User: Which patch of the target does this antibody cover? The target is a carboxypeptidase-like regulatory domain-containing protein from Bacteroidota, possibly just one domain of it, and the binder is an Fv made of VH and VL.
Target: MKKLLYIFLFISFSAVSFSGNSDKEKKVIATTQKTLAGKITDVTGESIAGAKITINETGETFFADLEGNFKLTVKTDKVYSISINTIGFQPLEVKSNTLSLFSDLSLKELN
Starting Fv: VH: EVQLVESGGGLVQPGGSLRLSCAASGFSVSSRAIHWVRQAPGKGLEWVASIFASVDVTSYADSVKGRFTISADTSKNTAYLQMNSLRAEDTAVYYCARQQNNSFAYWGQGTLVTVSS VL: DIQMTQSPSSLSASVGDRVTITCRASQSVNDKLAWYQQKPGKAPKLLIYSADKLASGVPSRFSGSRSGTDFTLTISSLQPEDFATYYCQQYKDLPVTFGQGTKVEIK

Predicted structure:
Amino acid sequence: MKKLLYIFLFISFSAVSFSGNSDKEKKVIATTQKTLAGKITDVTGESIAGAKITINETGETFFADLEGNFKLTVKTDKVYSISINTIGFQPLEVKSNTLSLFSDLSLKELN
Amino acid sequence: EVQLVESGGGLVQPGGSLRLSCAASGFSVSSRAIHWVRQAPGKGLEWVASIFASVDVTSYADSVKGRFTISADTSKNTAYLQMNSLRAEDTAVYYCARQQNNSFAYWGQGTLVTVSS
Amino acid sequence: DIQMTQSPSSLSASVGDRVTITCRASQSVNDKLAWYQQKPGKAPKLLIYSADKLASGVPSRFSGSRSGTDFTLTISSLQPEDFATYYCQQYKDLPVTFGQGTKVEIK
């Protein structure tokens, strides 16, 4: 709520939430996020542990677990480029709008 | 061999509750996304809910949000669908399915839920 | 939500016929489309994923193709065991959605 306003001087003008837009729910919108989850595998379907997943535009980084499972959040305000990298495999780059909530992603071995 | 076996269906009155089970074998229930899909008698397929337990992600169809809860118990290697506030339109065969290559590659045999007065 | 529209709703065919079933997505699903076969009293069985990739153990007489938002399942030479209902499914976005089904009957 408007906590600080209460403090005080709230002045009893209660809540003019203003100026800022930030009211509230605002930011708002443009900051709506979605969760993406899935599994990183090689081309045979075997899990790849520990791949690094980066949202290129923000530098945010996530990691797949020991079974290749991942979870990440990404804003929905535009299309982001997401890189998946791990030792021994070619990098994979995908666009955030091509991923579903549960995406299986295959990496090709180097060479 | 990957297998899924549903159980827990039955006859229930409107407003009642049931818990469906999806017992998995040949893989860990937490290692792949598990989906519940239902089919009303004589009708097509409708996605209901999904869980990817190892990363604690769930999702629900709008028609069941707030009434159904999907979960998994790794120690029993079983996924569950808790269905509350059941309605006649929830009458269906309920299948669980496991994702592979982004599609539903493995299905159980289904369990029938009938919601009727 | 992405709506999937199948046609025809049913068809009759003879063993040996070439059968085509179409599915149209209400918006782009890229190649995130699957085809399933379902026989009465049984669970669906995955035939095709990624629009045109054959699932493990599925006979080569089944094939899938894509043109934009239009997808086709083809059975090149219908066999007695192919009489069933077929569903397309998009899995690009949640909710994943299925077509209403196409029943293939023996003539």
């Amino acid at each position: 709520m408007k906590k600080l306003l209460y403090i005080f001087l709230f002045i009893s003008f209660s809540a003019v939430s203003f100026s800022g837009n930030s009211d509230k729910e605002k930011k708002v919108i443009a900051t709506t996020q979605k969760t993406l989850a899935g599994k990183i595998t090689d081309v045979t379907g075997e899990s790849i542990a520990g791949a690094k997943i980066t949202i290129n535009e923000t530098g945010e980084t996530f990691f797949a677990d020991l079974e290749g499972n991942f979870k990440l959040t990404v804003k929905t305000d535009k299309v982001y480029s997401i890189s998946i990298n791990t030792i021994g495999f070619q990098p994979l780059e995908v666009k955030s709008n091509t991923l579903s909530l549960f995406s299986d992603l295959s990496l090709k071995e180097l060479n | 061999e990957v297998q899924l076996v549903e159980s827990g269906g039955g006859l229930v009155q409107p407003g009642g509750s049931l818990r469906l089970s999806c017992a998995a074998s040949g893989f860990s229930v937490s290692s792949r996304a598990i989906h519940w899909v239902r089919q009303a008698p004589g009708k097509g397929l409708e996605w209901v809910a999904s869980i990817f337990a190892s990363v604690d992600v769930t999702s629900y169809a709008d028609s069941v949000k707030g009434r159904f809860t999907i979960s998994a118990d790794t120690s029993k290697n079983t996924a569950y669908l808790q269905m509350n506030s059941l309605r006649a339109e929830d009458t269906a065969v309920y299948y669980c399915a496991r994702q592979q290559n982004n599609s539903f590659a493995y299905w159980g045999q289904g369990t029938l839920v009938t919601v009727s007065s | 939500d992405i709506q999937m529209t199948q046609s025809p709703s049913s068809l009759s065919a003879s063993v040996g016929d070439r059968v085509t079933i179409t599915c149209r997505a209400s918006q782009s699903v890229n190649d995130k489309l699957a085809w399933y076969q379902q026989k009465p009293g049984k669970a669906p069985k995955l035939l095709i994923y990624s629009a045109d990739k054959l699932a493990s153990g599925v006979p080569s007489r089944f094939s899938g193709s894509r043109s934009g938002t239009d997808f086709t399942l083809t059975i090149s030479s219908l066999q007695p065991e192919d009489f069933a209902t077929y569903y397309c499914q998009q899995y690009k976005d949640l909710p994943v959605t299925f077509g209403q089904g196409t029943k293939v009957e023996i003539k």

Advisor: It covers a patch built mostly from strands and the loops beside them. The target's F102 offers a broad aromatic face, with L101, A37 and G38 nearby. Around it lie charged and polar target residues: K39, K71, D65, E67, N69 and D104. VH does most of the contacting, while VL reaches the edge near T98 and L101. Binder numbering simply runs along each chain, so it isn't an antibody scheme. Structures and outcomes alike are computed: each verdict is a predicted shift in binding, and nothing here has been measured.

User: The starting design is the template, then. The first candidate has two edits, S to T at position 28 of VH and K to L at position 92 of VL. Do they strengthen or weaken the complex with the target?

Advisor: They strengthen it, by prediction, and both enter the template. VH position 28 has no steady target contact before or after. VL K92 only grazes the target's N97, L99 and S100, whereas L92 rests against T98. An uncharged side chain may suit this edge better than lysine, but the edits come together, so neither gets sole credit. The gain comes despite the loss of a hydrogen bond from VH S54 to the target's N69.

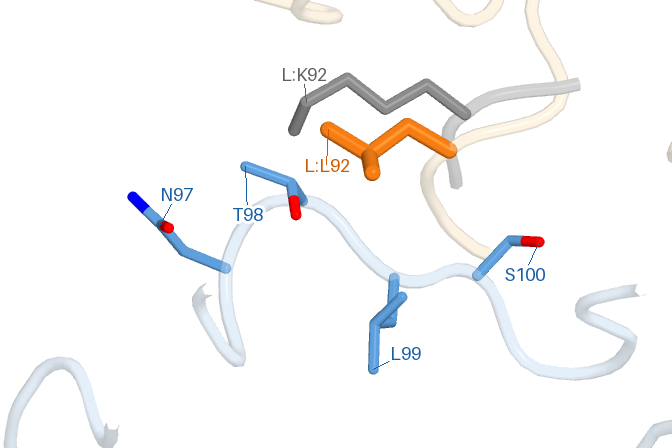
VL K92L, with the old side chain in gray, the new one in orange and the target's N97, T98, L99 and S100 in blue. These views use one predicted model apiece and draw its polar contacts as dashes; the text goes by what most predictions agree on, which may be fewer bonds.

User: Next is H to Y at position 35 of VH. Is this variant predicted to be the better binder?

Advisor: No, it is predicted to be comparable, so the template keeps H35. H35 lies against the target's F102, and Y35 does the same. Both side chains are aromatic rings, which may be why the swap changes so little.

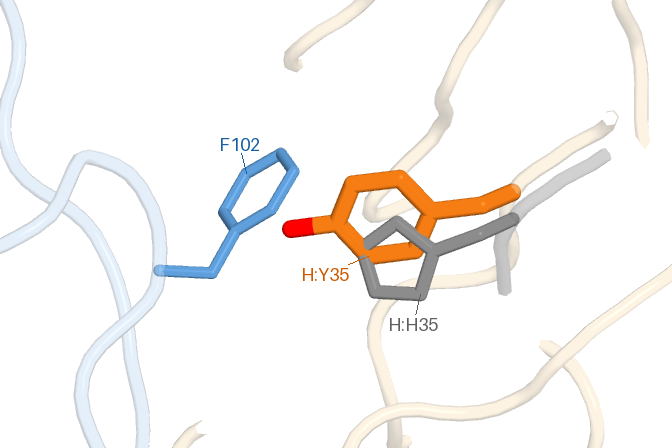
VH H35Y beside the target's F102.

User: What about V to W at position 55 of VH? Does it reduce the binder's affinity for the target?

Advisor: Yes, the predicted affinity falls, and V55 stays. V55 sits against the target's N69, F70 and K71. W55 keeps all three and adds a side-chain hydrogen bond to the backbone of F70. VH R32, S54 and Q99 also gain hydrogen bonds, while H35 loses F102 and N102 loses S103. The contacts don't really explain the drop; the sheer size of tryptophan may carry a cost they don't show.

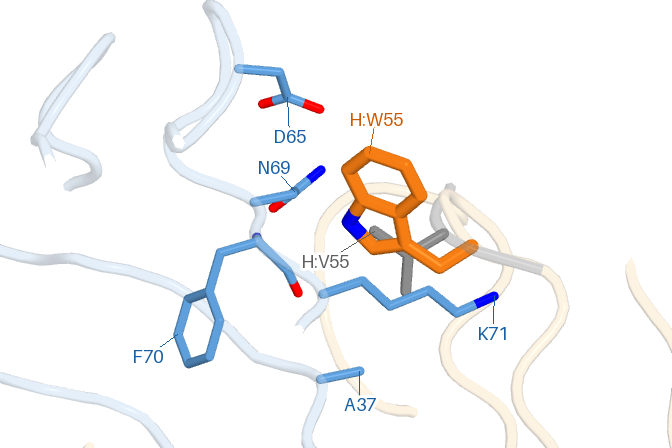
VH V55W near the target's A37, D65, N69, F70 and K71.

User: Now F to L at position 52 of VH. Does it strengthen or weaken the complex?

Advisor: It strengthens it, with a large predicted gain, and L52 joins the template. F52 touches the target's A37, G38, N69 and F102; L52 gives up A37 and keeps the rest. Elsewhere in VH, the backbone of S31 gains a hydrogen bond to N69, S31 also meets E67, and the R32 side chain bonds to the backbone of G45. H35 loses F102 and N102 loses S103. Perhaps the smaller leucine makes room for the neighboring loop to engage, though that is an inference.

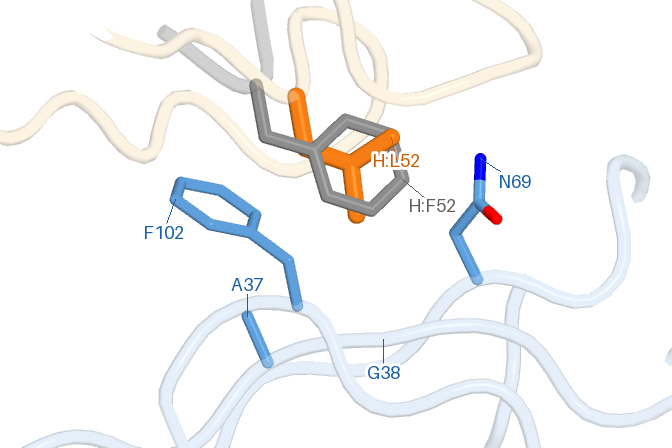
VH F52L with the target's A37, G38, N69 and F102.

User: With L52 in place, take V to L at position 55 of VH. Is that the better binder in prediction?

Advisor: No, it is predicted to be worse, and V55 stays. L55 still covers the target's N69, F70 and K71, and its backbone gains a hydrogen bond to K71. In exchange, VH S31 loses its contact with E67 and S54 loses its hydrogen bond to D65. Even a modestly larger side chain seems unwelcome here, possibly because it disturbs those neighbors.

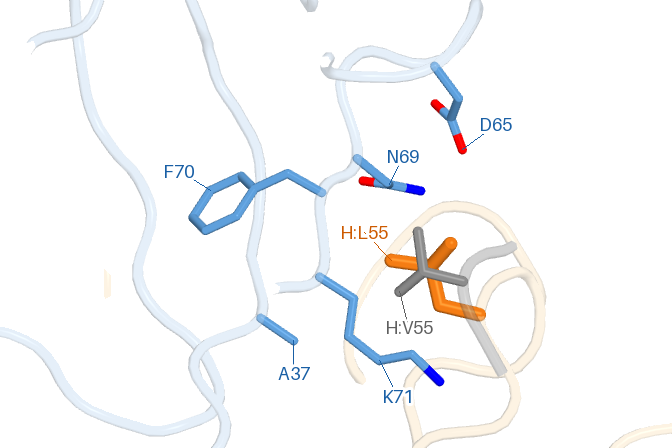
VH V55L near the target's A37, D65, N69, F70 and K71.

User: Does Q to H at position 100 of VH reduce the affinity?

Advisor: No, the predicted affinity stays about as it is, and the template keeps Q100. Q100 makes only slight contact with the target's G45 and D104. H100 settles against G45 and forms a side-chain hydrogen bond to the backbone of T44. That looks like a gain on paper, yet the prediction gives it no clear value, and the contacts don't say why.

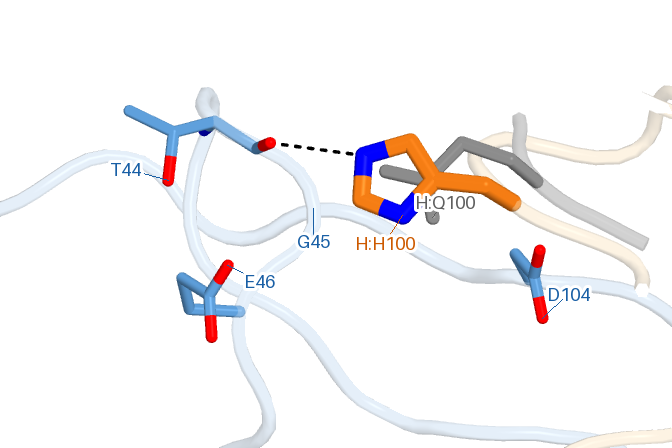
VH Q100H near the target's T44, G45, E46 and D104.

User: The next candidate pairs two VH edits, L to F at position 52 and T to L at position 58. Do they strengthen or weaken the complex?

Advisor: They weaken it, with a large predicted loss, so L52 and T58 stay. F52 regains the target's A37, but the pose shifts. S31 loses E67 and its backbone bond to N69, and R32 loses its bond to the backbone of G45. Those are the contacts that arrive with L52. Position 58 has no steady target contact either way. The result agrees with the earlier preference for leucine at 52, though the pair can't show how much T58L contributes.

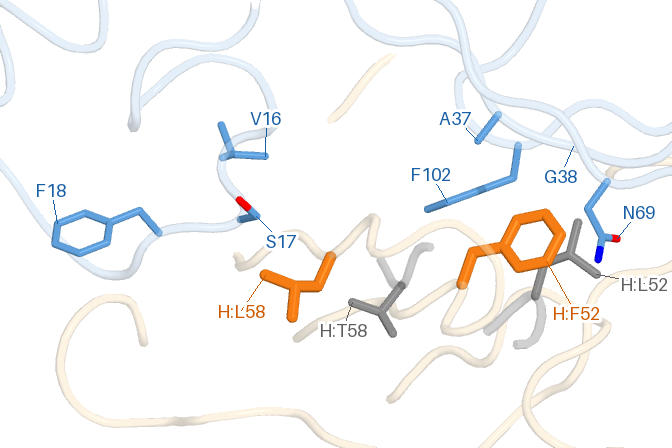
VH L52F, made together with T58L, near the target's V16, S17, F18, A37, G38, N69 and F102.

User: Is the variant with N to K at position 102 of VH predicted to bind better?

Advisor: No, it is predicted to be far worse, and N102 stays. N102 holds the target's D104 through a backbone hydrogen bond and another from its side chain to the backbone of D104. K102 keeps only a faint touch there. VH Q99 also loses its hydrogen bond to D104, S31 loses E67 and V57 loses L101. Lysine's opposite charge to D104 doesn't rescue it; losing the compact amide probably matters more.

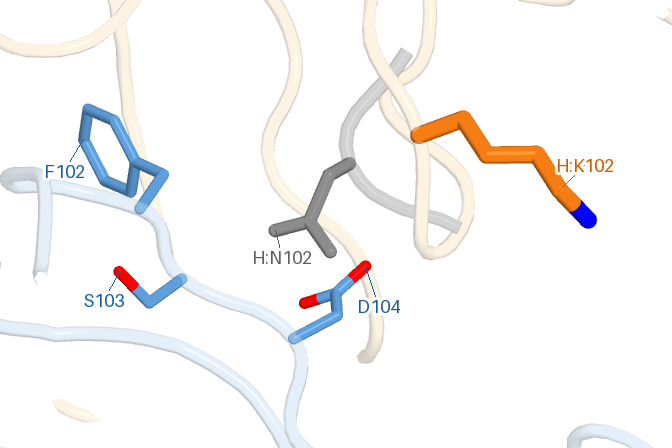
VH N102K near the target's F102, S103 and D104.

User: On VL, does P to K at position 95 reduce the affinity?

Advisor: No, the predicted affinity is about unchanged, and P95 stays. Neither side chain makes steady contact with the target, which fits a neutral result. Elsewhere, VH S30 gains a hydrogen bond to the target's E67 while V57 loses L101.

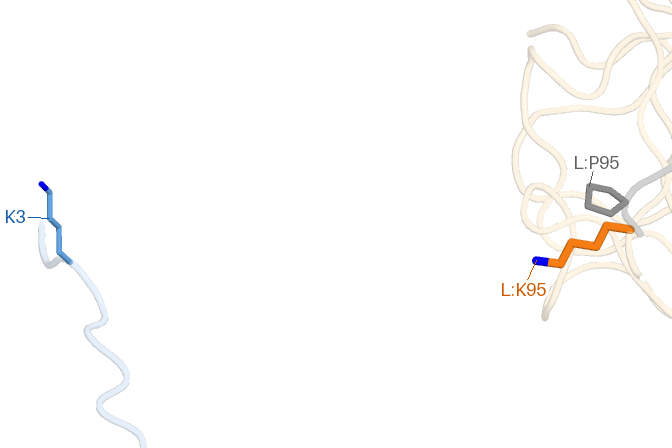
VL P95K, drawn with the target's K3.

User: Next come two VH edits together, V to A at position 55 and S to A at position 59. Do they strengthen or weaken the complex?

Advisor: They weaken it, and the predicted loss is large, so V55 and S59 stay. A55 has only slight contact with the target's A37, F70 and K71, where V55 rests firmly on N69, F70 and K71. A59 meets F102 more closely than S59 does. S54 loses its hydrogen bond to D65 but touches N69, and L52 picks up A37. Too small a side chain at 55 is a plausible cause, but the two edits aren't separated.

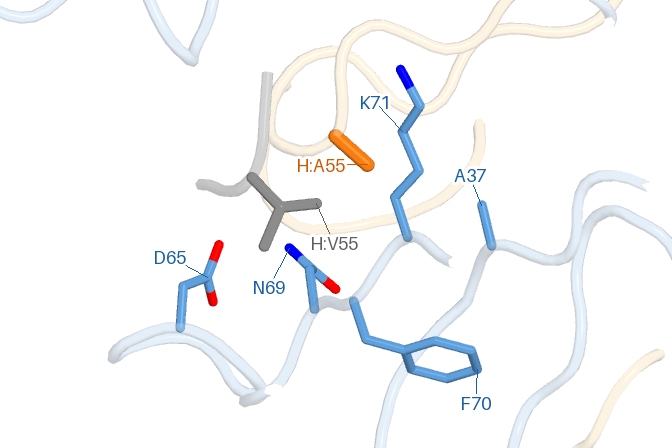
VH V55A, made together with S59A, near the target's A37, D65, N69, F70 and K71.

User: Is L to Y at position 94 of VL predicted to make the better binder?

Advisor: Yes, it is predicted to be better, and Y94 enters the template. L94 touches the target's L101; Y94 covers both L101 and F102. The larger aromatic side chain likely helps by covering more of this nonpolar surface. The gain holds even though the backbone of VL Y91 loses a hydrogen bond to S100.

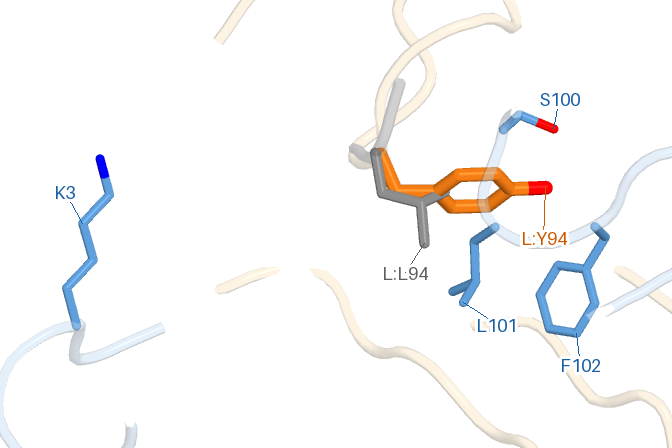
VL L94Y near the target's K3, S100, L101 and F102.

User: With Y94 in place, does S to R at position 31 of VH reduce the affinity?

Advisor: Yes, the predicted affinity drops, and S31 stays. R31 keeps the backbone hydrogen bonds to the target's K39 and N69 and the contact with E67. S54 loses its bond to D65, while VH N102 gains S103 and VL Y91 regains S100. Adding positive charge close to K39 may be the problem, even with acidic E67 in reach.

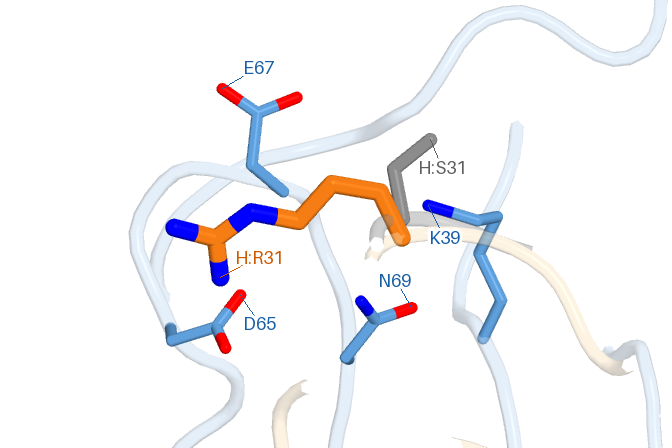
VH S31R near the target's K39, D65, E67 and N69.

User: N to K at position 101 of VH: does it strengthen or weaken the complex?

Advisor: It does neither, by prediction, and N101 stays. The listed contact at this position is a backbone hydrogen bond to the target's D104, and K101 keeps it. Since the side chain isn't what makes that bond, it can probably change with little effect.

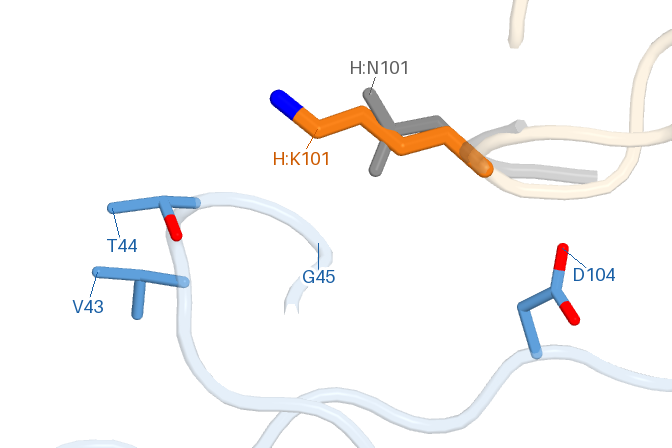
VH N101K near the target's V43, T44, G45 and D104.

User: Two more VH edits come as a pair, S to I at position 50 and V to W at position 57. Is this the better binder in prediction?

Advisor: No, it is predicted to be far worse, and S50 and V57 stay. I50 still lies against the target's F102. W57 keeps T35, A37, K71, L101 and F102 and adds a side-chain hydrogen bond to the backbone of T35. The one listed loss is L52's contact with G38. Both edits add bulk in the middle of the interface, which may be hard to accommodate, but the pair doesn't show which one does the damage.

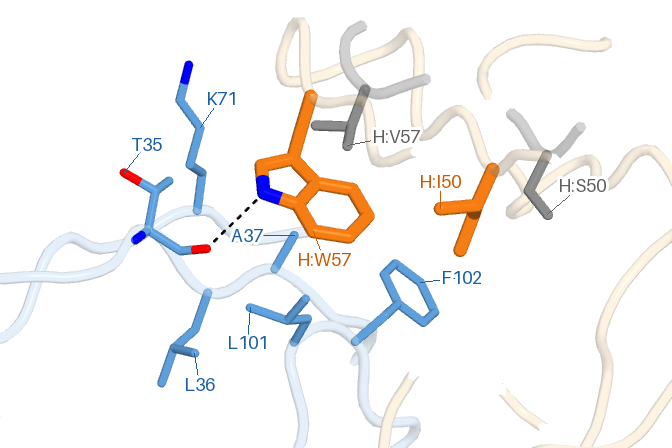
VH S50I and V57W near the target's T35, L36, A37, K71, L101 and F102.

User: Now S to P at position 31 of VH with N to D at position 30 of VL. Do they reduce the affinity?

Advisor: No, together they leave the predicted affinity about as it is, and the template keeps S31 and N30. P31 retains the backbone bonds to the target's K39 and N69 and the contact with E67. VL position 30 has only light contact before and after. VL K32 gains a hydrogen bond to the backbone of T98, and VH R32 no longer sits close to K39's matching charge. Any separate effects could be canceling out.

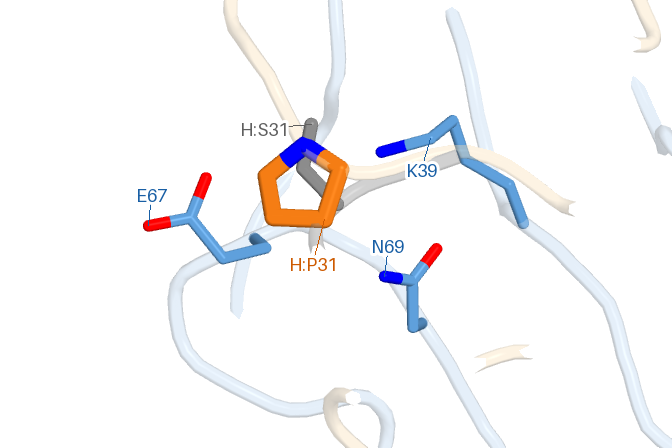
VH S31P, made together with VL N30D, near the target's K39, E67 and N69.

User: Last, S to N at position 50 of VH alone. Does it strengthen or weaken the complex?

Advisor: It weakens it, with a large predicted loss, so S50 stays. N50 still lies against the target's F102, but neighboring A33 loses its contact with that ring. Asparagine is larger than serine, and this spot may have no room for the extra bulk.

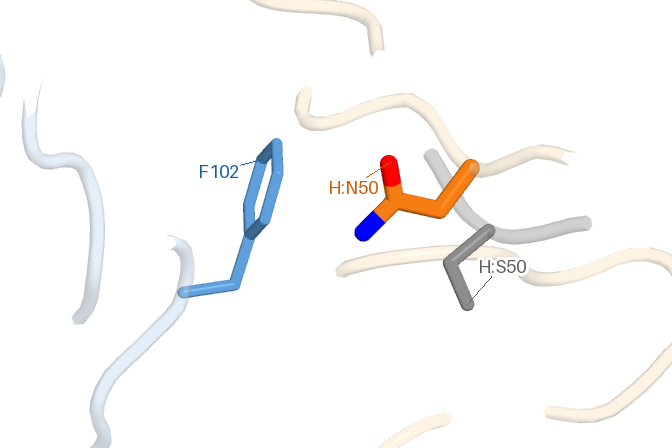
VH S50N beside the target's F102.

User: So which design finishes as the overall best?

Advisor: The template carrying S28T and F52L in VH, and K92L and L94Y in VL. It is predicted to bind far better than the starting design.
Final Fv: VH: EVQLVESGGGLVQPGGSLRLSCAASGFTVSSRAIHWVRQAPGKGLEWVASILASVDVTSYADSVKGRFTISADTSKNTAYLQMNSLRAEDTAVYYCARQQNNSFAYWGQGTLVTVSS VL: DIQMTQSPSSLSASVGDRVTITCRASQSVNDKLAWYQQKPGKAPKLLIYSADKLASGVPSRFSGSRSGTDFTLTISSLQPEDFATYYCQQYLDYPVTFGQGTKVEIK

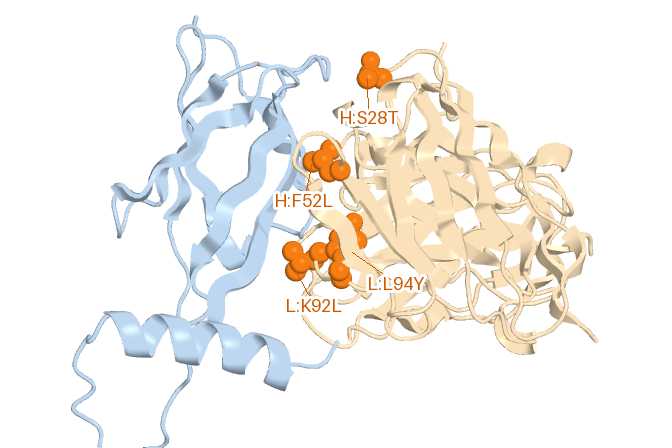
The whole final complex, with the target in pale blue, the binder in pale orange and the side chains that differ from the start as orange spheres.

User: What does this target want from a binder, then?

Advisor: The predictions favor a snug, mostly nonpolar center over the target's F102, with precise polar contacts around it.

At the center, VH 50 should stay small: asparagine alone is predicted to be far worse, and isoleucine fares badly too, though only alongside V57W. VH 52 favors leucine over phenylalanine. VH 55 favors valine: leucine and tryptophan both lose, and alanine loses heavily in a pair with S59A. V57 touches much of the center, but its own share is untested.

At the rim, keep N102 for its bonds to D104, and avoid lysine there. VH 31 works through its backbone, so a neutral residue looks safest; arginine is predicted to hurt, close to K39. S54 and Q99 offer hydrogen bonds to D65, N69 and D104, but no edit tests them directly.

On VL, tyrosine at 94 is favored over L101 and F102. Leucine at 92 looks useful beside T98, with the caveat that it arrives with S28T.

VH 35, 100 and 101 and VL 95 tolerate the single changes tried, so they promise less. Above all, avoid judging an edit by its contact count: several candidates here gain hydrogen bonds and are still predicted to bind worse.